Our target was a nitroreductase from Actinomycetes, with this sequence: MKRIRRKGGGKLMGMNALVLTTTGRKSGEPRESPVGWFPGQDGSWIIVASAAGAAKNPAWYYNLSAHPDKAQVQIGSRKVDVVAEQLHGEERIGAWRQITTAAPRFAQYQVKTDRELPIIRLIPRSPD

We started from this 64-residue minibinder: QKNSRFRNPNDDLIAEFLRKLKKSGKKFSEAEKLALFKKYIKSRGFKRLPKSLAKRFKAAVKKQ

Predicted starting complex, target first:
Amino acid sequence: MKRIRRKGGGKLMGMNALVLTTTGRKSGEPRESPVGWFPGQDGSWIIVASAAGAAKNPAWYYNLSAHPDKAQVQIGSRKVDVVAEQLHGEERIGAWRQITTAAPRFAQYQVKTDRELPIIRLIPRSPD
Amino acid sequence: QKNSRFRNPNDDLIAEFLRKLKKSGKKFSEAEKLALFKKYIKSRGFKRLPKSLAKRFKAAVKKQ
């Protein structure tokens, strides 16, 4: 994770990566996870709950489900509070096409699992 | 955000497929719906129809 927090950011398995901080669904404690990301609309980030093709969703998916507005991303020195939303329908289909084009290994992750991989948009929060 | 609700993507997959069939205006038997669904999920990146997804699909078809 130190590499991802460096000025300019870092890569995870050849992908752009961020540090996602979520709020534990039961504990309320902050949880940090390195996650590959793709560009989203209006400065948002797209992440995939693939867990490299593991059978279960990663813990951060459930934490975001419980506390979607208590999350933060860090890319290099930049820290941004975010709100998470899950993509559905045509929006998910479009995002999946872009993801598998940019990073074909995600198609292999889907082949390995019996769950459709959730796709999450992280939207920068505006200060009040 | 109002549309941030998380839900099981398999339920979304089934609902979207069934909406596409309804929009076609054609009637399908349960067996035909299952066969078409098997093709549809391959387009979403599945290798085959998992048992858990098949069970969810059959339950959803019966509710129609």

The site spanned helices, strands and loops of the target. The binder's opening loop lay along the strand carrying target E85 and Q86, its first helix met target H88 and E116, and its second helix and the following loop reached target I93 and the stretch from Q110 to E116. All structures and outcomes here were computed: a prediction, not an assay, decided each verdict. Each variant was built on, and compared with, the best design so far, which I'll call the parent.

We began with N to Y at position 10, in the first helix, where asparagine hydrogen-bonded to the backbone of target E116. Against this target, the variant was a worse predicted binder than the parent. It had no reliable pose, but tyrosine was plausibly too long to replace that short polar link.

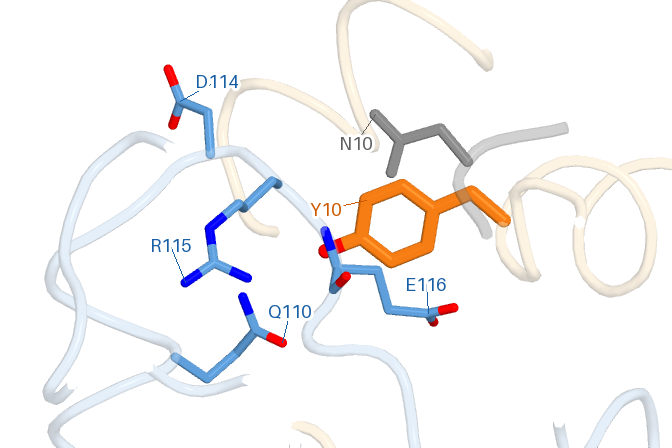
N to Y at position 10 near target Q110, D114, R115 and E116, with the old side chain gray, the new one orange and target residues blue. Throughout, dashed lines are the polar contacts of just the one model drawn; the description keeps to bonds found in a majority of the models.

Next came F to G at position 6 with E to V at position 16. Binder F6 nestled among target Y61, L64, S65, A84, E85, Q86 and I120, while binder E16 sat near the like-charged target E90. Our calculations indicated that the pair disfavored complex formation. No dependable pose emerged; I suspected the missing ring, though the swaps were not separated.

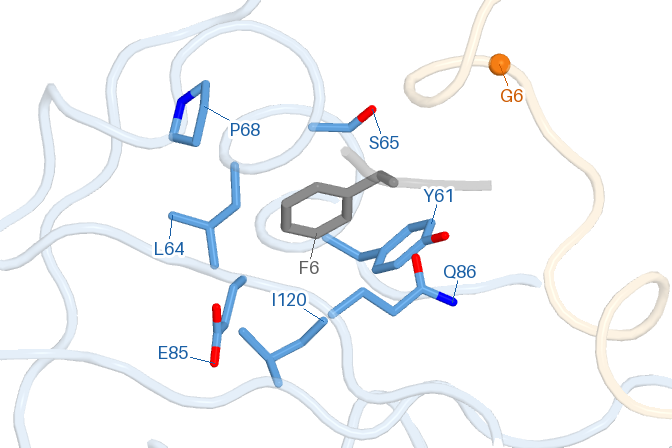
F to G at position 6, overlaid on the parent's pose, among target Y61, L64, S65, P68, E85, Q86 and I120.

Then we had S to I at position 43, in the second helix, where serine made no lasting contact with the target. Honestly, the prediction looked like an improvement, and this became the parent. The isoleucine rested against target I93, and binder E16 gained a hydrogen bond to the backbone of target G89. Pairing two greasy side chains was the likely benefit.

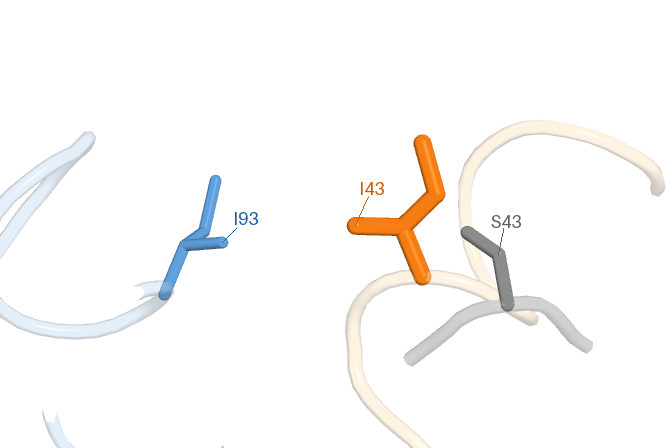
S to I at position 43, beside target I93.

Two loop swaps followed, S to Q at position 4 and G to M at position 45. Binder S4 touched target E85 and shared a backbone hydrogen bond with target Q86; binder G45 grazed target W96, A107, Q110 and V111. Carrying both, the binder was predicted to bind worse than the parent. Its placement was uncertain. Methionine may have lacked room, but either swap could have been responsible.

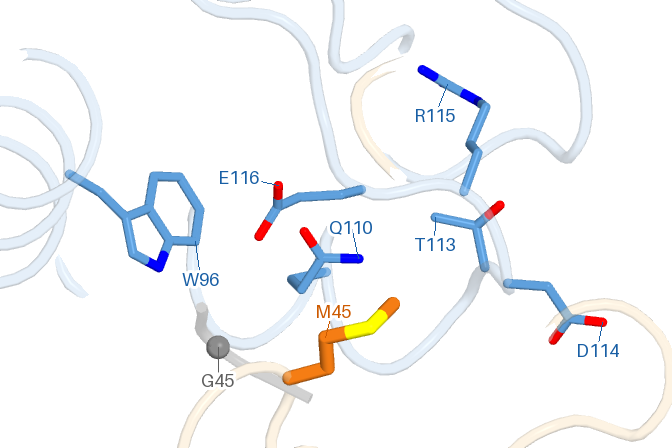
G to M at position 45, near target W96, Q110 and T113 through E116.

With R to K at position 5, we changed a loop residue whose backbone hydrogen-bonded to target H88. The computed classification was affinity-neutral, so the parent stayed. Lysine kept the bond, as one would expect of a backbone contact, and binder N3 added its own backbone bond to that histidine.

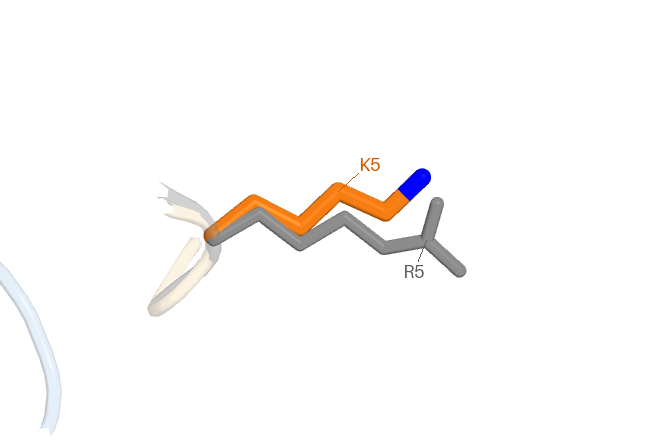
R to K at position 5, with no target residue near enough to draw.

The next swap was F to K at position 6, replacing the ring seated among target Y61, L64, I120 and their neighbors. Toward the target, this variant was a far worse predicted binder than the parent. It found no convincing pose. Here position 6 changed alone, suggesting that this largely nonpolar pocket needed the ring and tolerated a charge poorly.

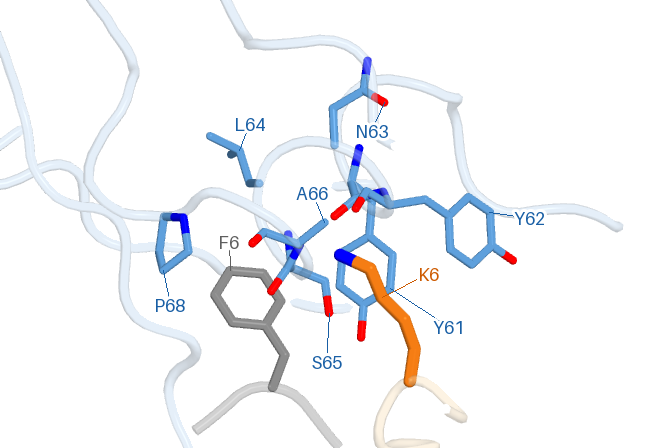
F to K at position 6, overlaid on the parent's pose, near target Y61 through A66 and P68.

Another variant combined S to D at position 4 with D to H at position 12. The serine lay against target E85 and Q86, and the aspartate, in the first helix, hydrogen-bonded to target H88. By our calculations, these swaps disfavored the complex. Without a trustworthy pose, I could only guess at repulsion from target E85 or loss of the bond to target H88.

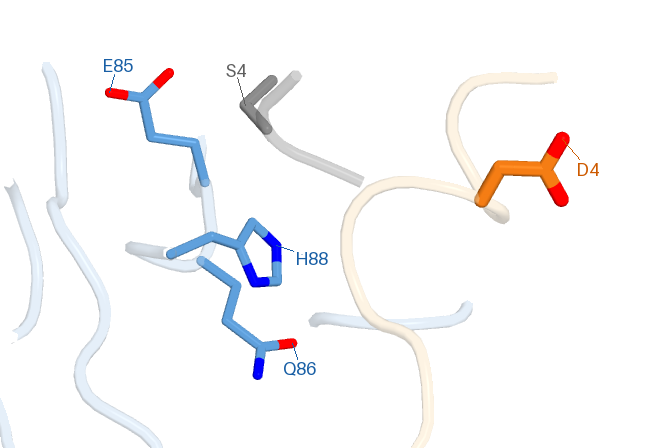
S to D at position 4, overlaid on the parent's pose, near target E85, Q86 and H88.

Then came N to D at position 3 with S to G at position 4. The asparagine brushed target Q86 and H88, while the serine touched target E85 and bonded to the Q86 backbone. Frankly, the modelled variant looked like a step forward, and both swaps were kept. Aspartate made the same light contacts, and glycine kept the backbone bond but no longer touched target E85. Those contacts did not explain the gain.

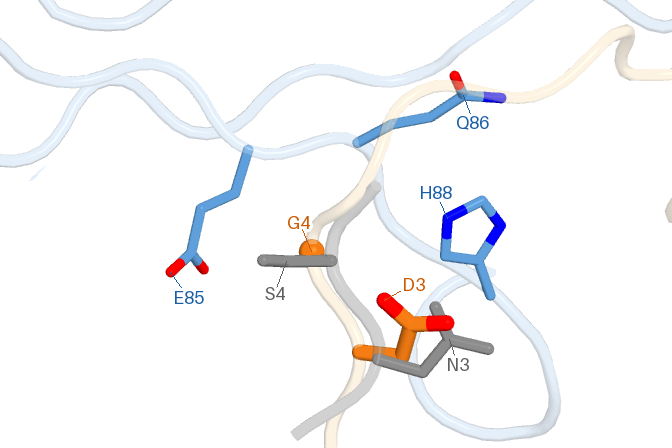
N to D at position 3 and S to G at position 4, near target E85, Q86 and H88.

In the first helix, L to H at position 13 came with E to L at position 16. The leucine skimmed target E116, and the glutamate hydrogen-bonded to the backbone of target G89. With these swaps, the binder was expected to bind far worse than the parent. It could not be placed reliably. Reversing polar and nonpolar character at both positions may have unsettled the helix's packing.

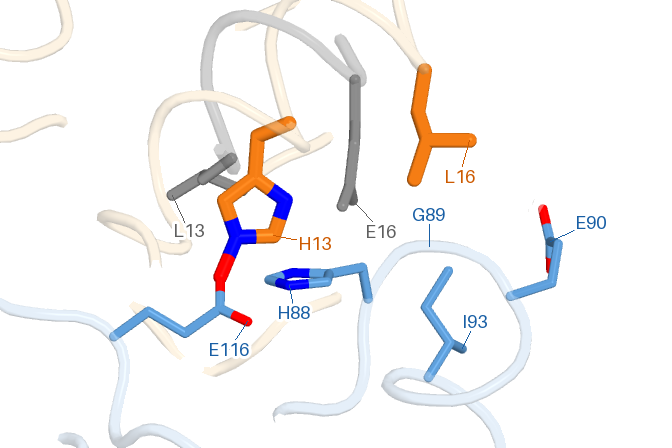
L to H at position 13 and E to L at position 16, near target H88, G89, E90, I93 and E116.

We moved on to G to S at position 4 with R to A at position 44. The glycine bonded to the backbone of target Q86. The arginine, in the second helix, leaned on target I93 and formed a salt bridge with target E116, despite the nearby positive target R92. The predicted classification was strongly affinity-reducing. No clear pose emerged. Losing the salt bridge seemed the likelier cause, since earlier parents had tolerated that serine.

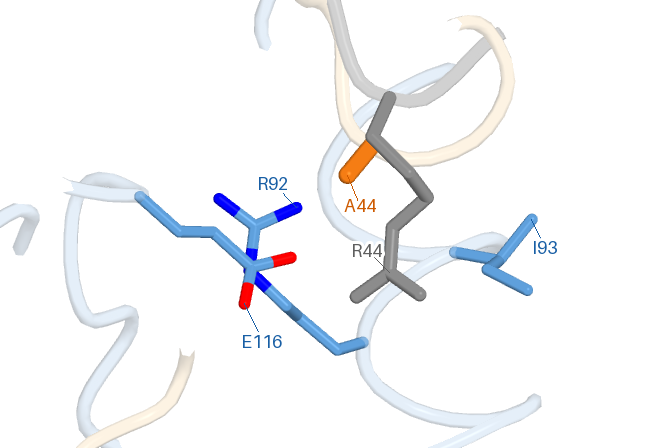
R to A at position 44, near target R92, I93 and E116.

R to N at position 44 changed only that arginine, with its contacts to target I93 and E116. For this target, the variant was a far worse predicted binder than the parent. Asparagine hydrogen-bonded to target R92, but the salt bridge and packing vanished, and binder K47 let go of target V111. Arginine's reach and charge apparently outweighed its awkward positive neighbor.

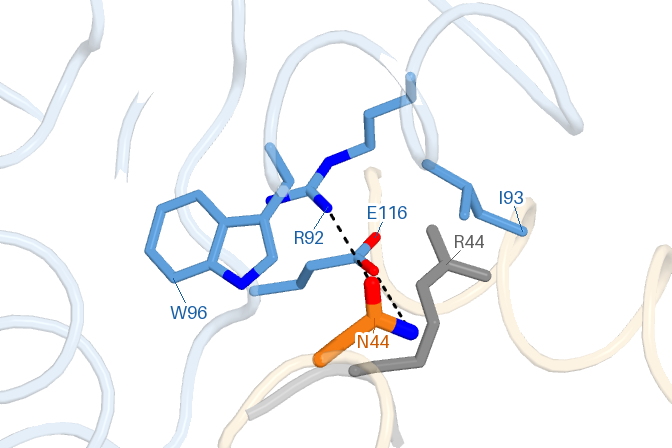
R to N at position 44, near target R92, I93, W96 and E116.

Next was D to Y at position 12, where aspartate both touched and hydrogen-bonded to target H88. Our calculations indicated that the swap strongly disfavored complex formation. Tyrosine still touched the histidine, and binder F6 gained a backbone bond to target S65, but binder G4, R5 and R7 lost their backbone bonds to target Q86 or H88. The bulky ring probably pried the loop away.

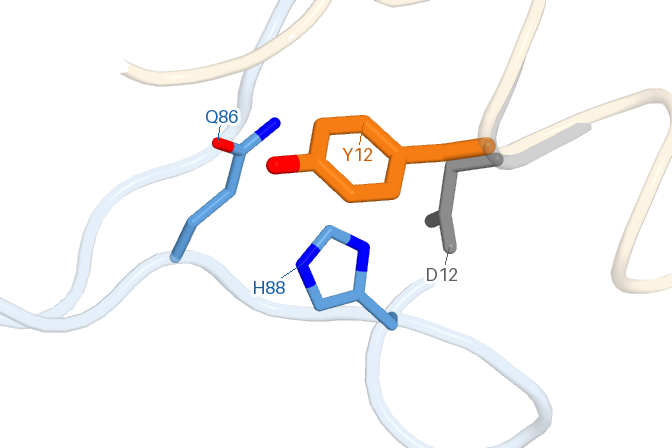
D to Y at position 12, beside target Q86 and H88.

N to S at position 10 then came with F to W at position 46. The asparagine bonded to the backbones of target D114 and E116 and touched R115; the loop phenylalanine lay against those same residues and target Q110. Honestly, the prediction looked like a large step backward. There was no firm pose to inspect. Serine may have been too short, tryptophan too large, or both.

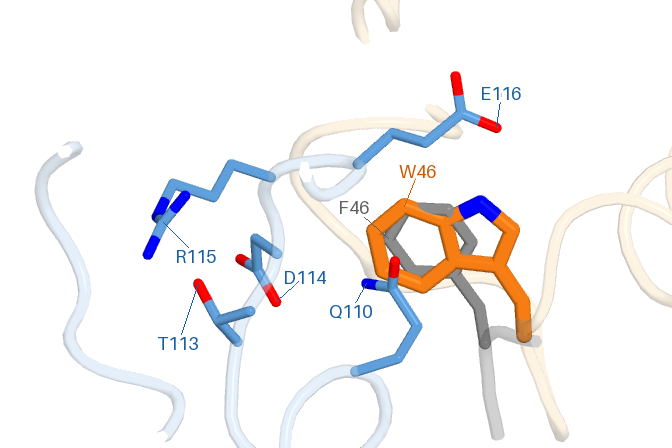
F to W at position 46, near target Q110 and T113 through E116.

R to K at position 5 returned, now on the parent carrying D3 and G4, where the arginine's backbone still bonded to target H88. Carrying lysine, the binder was predicted to bind better than the parent, and replaced it. The backbone bond was unchanged, so the contacts offered no explanation. The same swap had been neutral earlier, so its effect may have depended on its neighbors.

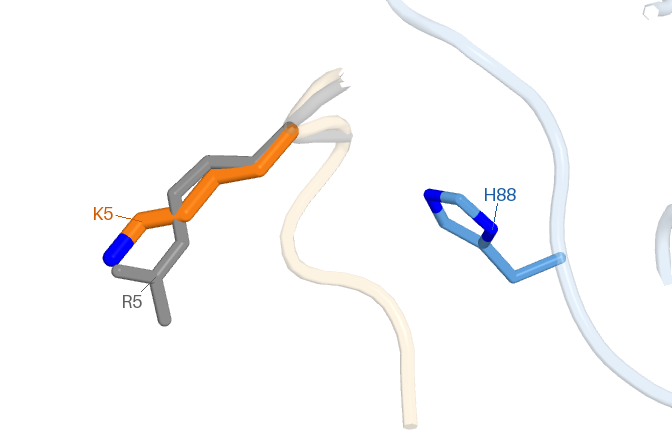
R to K at position 5, near target H88.

In the same loop, G to L at position 4 came with R to P at position 7. The glycine bonded to the backbone of target Q86. The arginine made backbone bonds to target Y61 and Q86, and both touched and hydrogen-bonded to target H88. The computed classification was affinity-enhancing, and both swaps went forward. Leucine now lay against target R25, S65 and A66, while proline kept contact with target Q86 and H88. Binder D3 gained a salt bridge to target R25, binder K5 moved its backbone bonding from target H88 to S65, and binder D12 stopped packing against target H88. Perhaps proline stiffened a new loop path that leucine anchored, but neither could claim the credit alone.

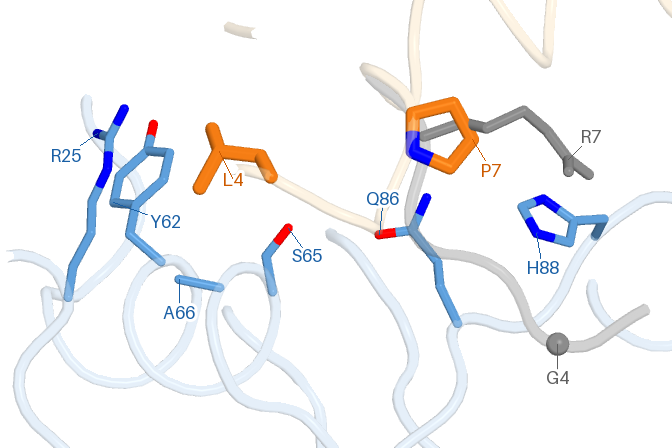
G to L at position 4 and R to P at position 7, with the old binder overlaid on the new pose, near target R25, Y62, S65, A66, Q86 and H88.

Then came E to S at position 16, where glutamate touched target G89, close to the negative target E90. Regarding the target, this variant was a better predicted binder, and it became the parent. Serine only grazed target G89, and binder D12 settled back against target H88. Relief of charge repulsion was plausible. Valine and leucine had also removed that charge, but their companion swaps could have masked any benefit.

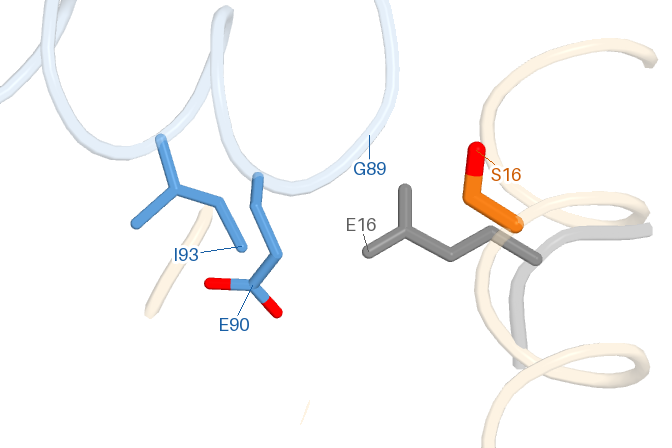
E to S at position 16, near target G89, E90 and I93.

Another variant paired L to P at position 4 with K to R at position 5. The leucine touched target R25, S65 and A66; the lysine touched target S65 and P68, bonding to S65 through its backbone. Our calculations had the pair strongly disfavoring the complex. Proline made no lasting contact, and arginine kept only target P68. Binder D3 lost its salt bridge, and binder F6 its backbone bond to target S65. Proline may have bent the loop away, though its effect was not isolated.

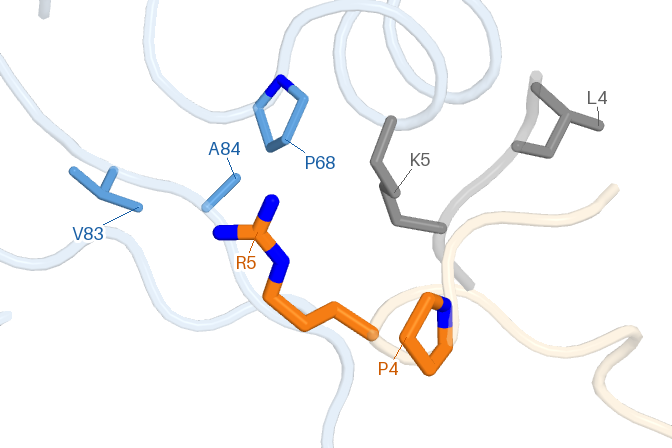
L to P at position 4 and K to R at position 5, with the old binder overlaid on the new pose, near target P68, V83 and A84.

With Y to M at position 40, we changed a second-helix residue that only brushed target I93. Frankly, the modelled variant looked like a major setback. Methionine made no stable contact, binder I43 came off target I93, and binder R44 lost its packing against target E116. The tyrosine probably braced those neighbors.

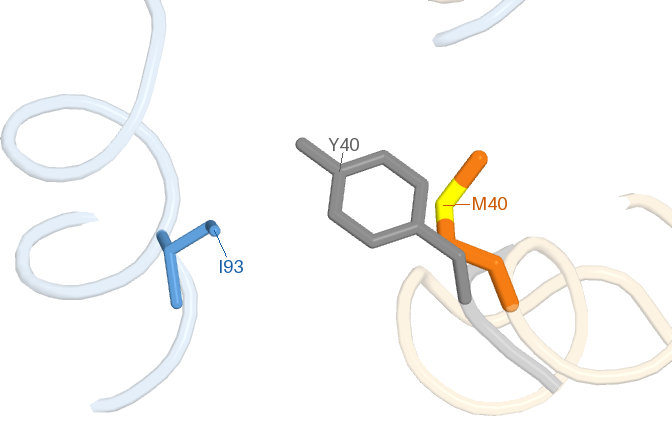
Y to M at position 40, near target I93.

The best design overall was therefore the one made by E to S at position 16: QKDLKFPNPNDDLIASFLRKLKKSGKKFSEAEKLALFKKYIKIRGFKRLPKSLAKRFKAAVKKQ

It differed from the start by carrying D3, L4, K5, P7, S16 and I43, and it was predicted to bind far better, with a confidently modelled interface. That interface also included a salt bridge from binder K20 to target E90 and a hydrogen bond from binder S52 to target D114.

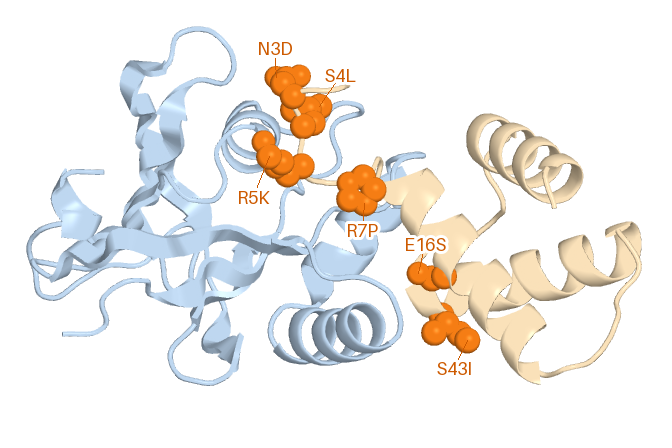
The whole final complex, with the target pale blue, the binder pale orange and side chains that differ from the start as orange spheres.

So what did this target want? The predictions favored an aromatic ring at binder position 6, in the pocket around target Y61, L64 and I120, and a long positive side chain at 44, reaching target E116. They favored a nonpolar residue at 43 against target I93, with tyrosine retained at 40. Compact polar residues suited the first helix: asparagine at 10 for the target's backbone, aspartate at 12 beside target H88, and serine rather than glutamate at 16 near target E90. In the opening loop, they favored D3, L4, K5 and P7 as a set, while binder F46 held its contacts but was never tested alone. They argued against lysine at 6, bulky rings at 10 or 12, a shorter side chain at 44 and, less certainly, proline at 4.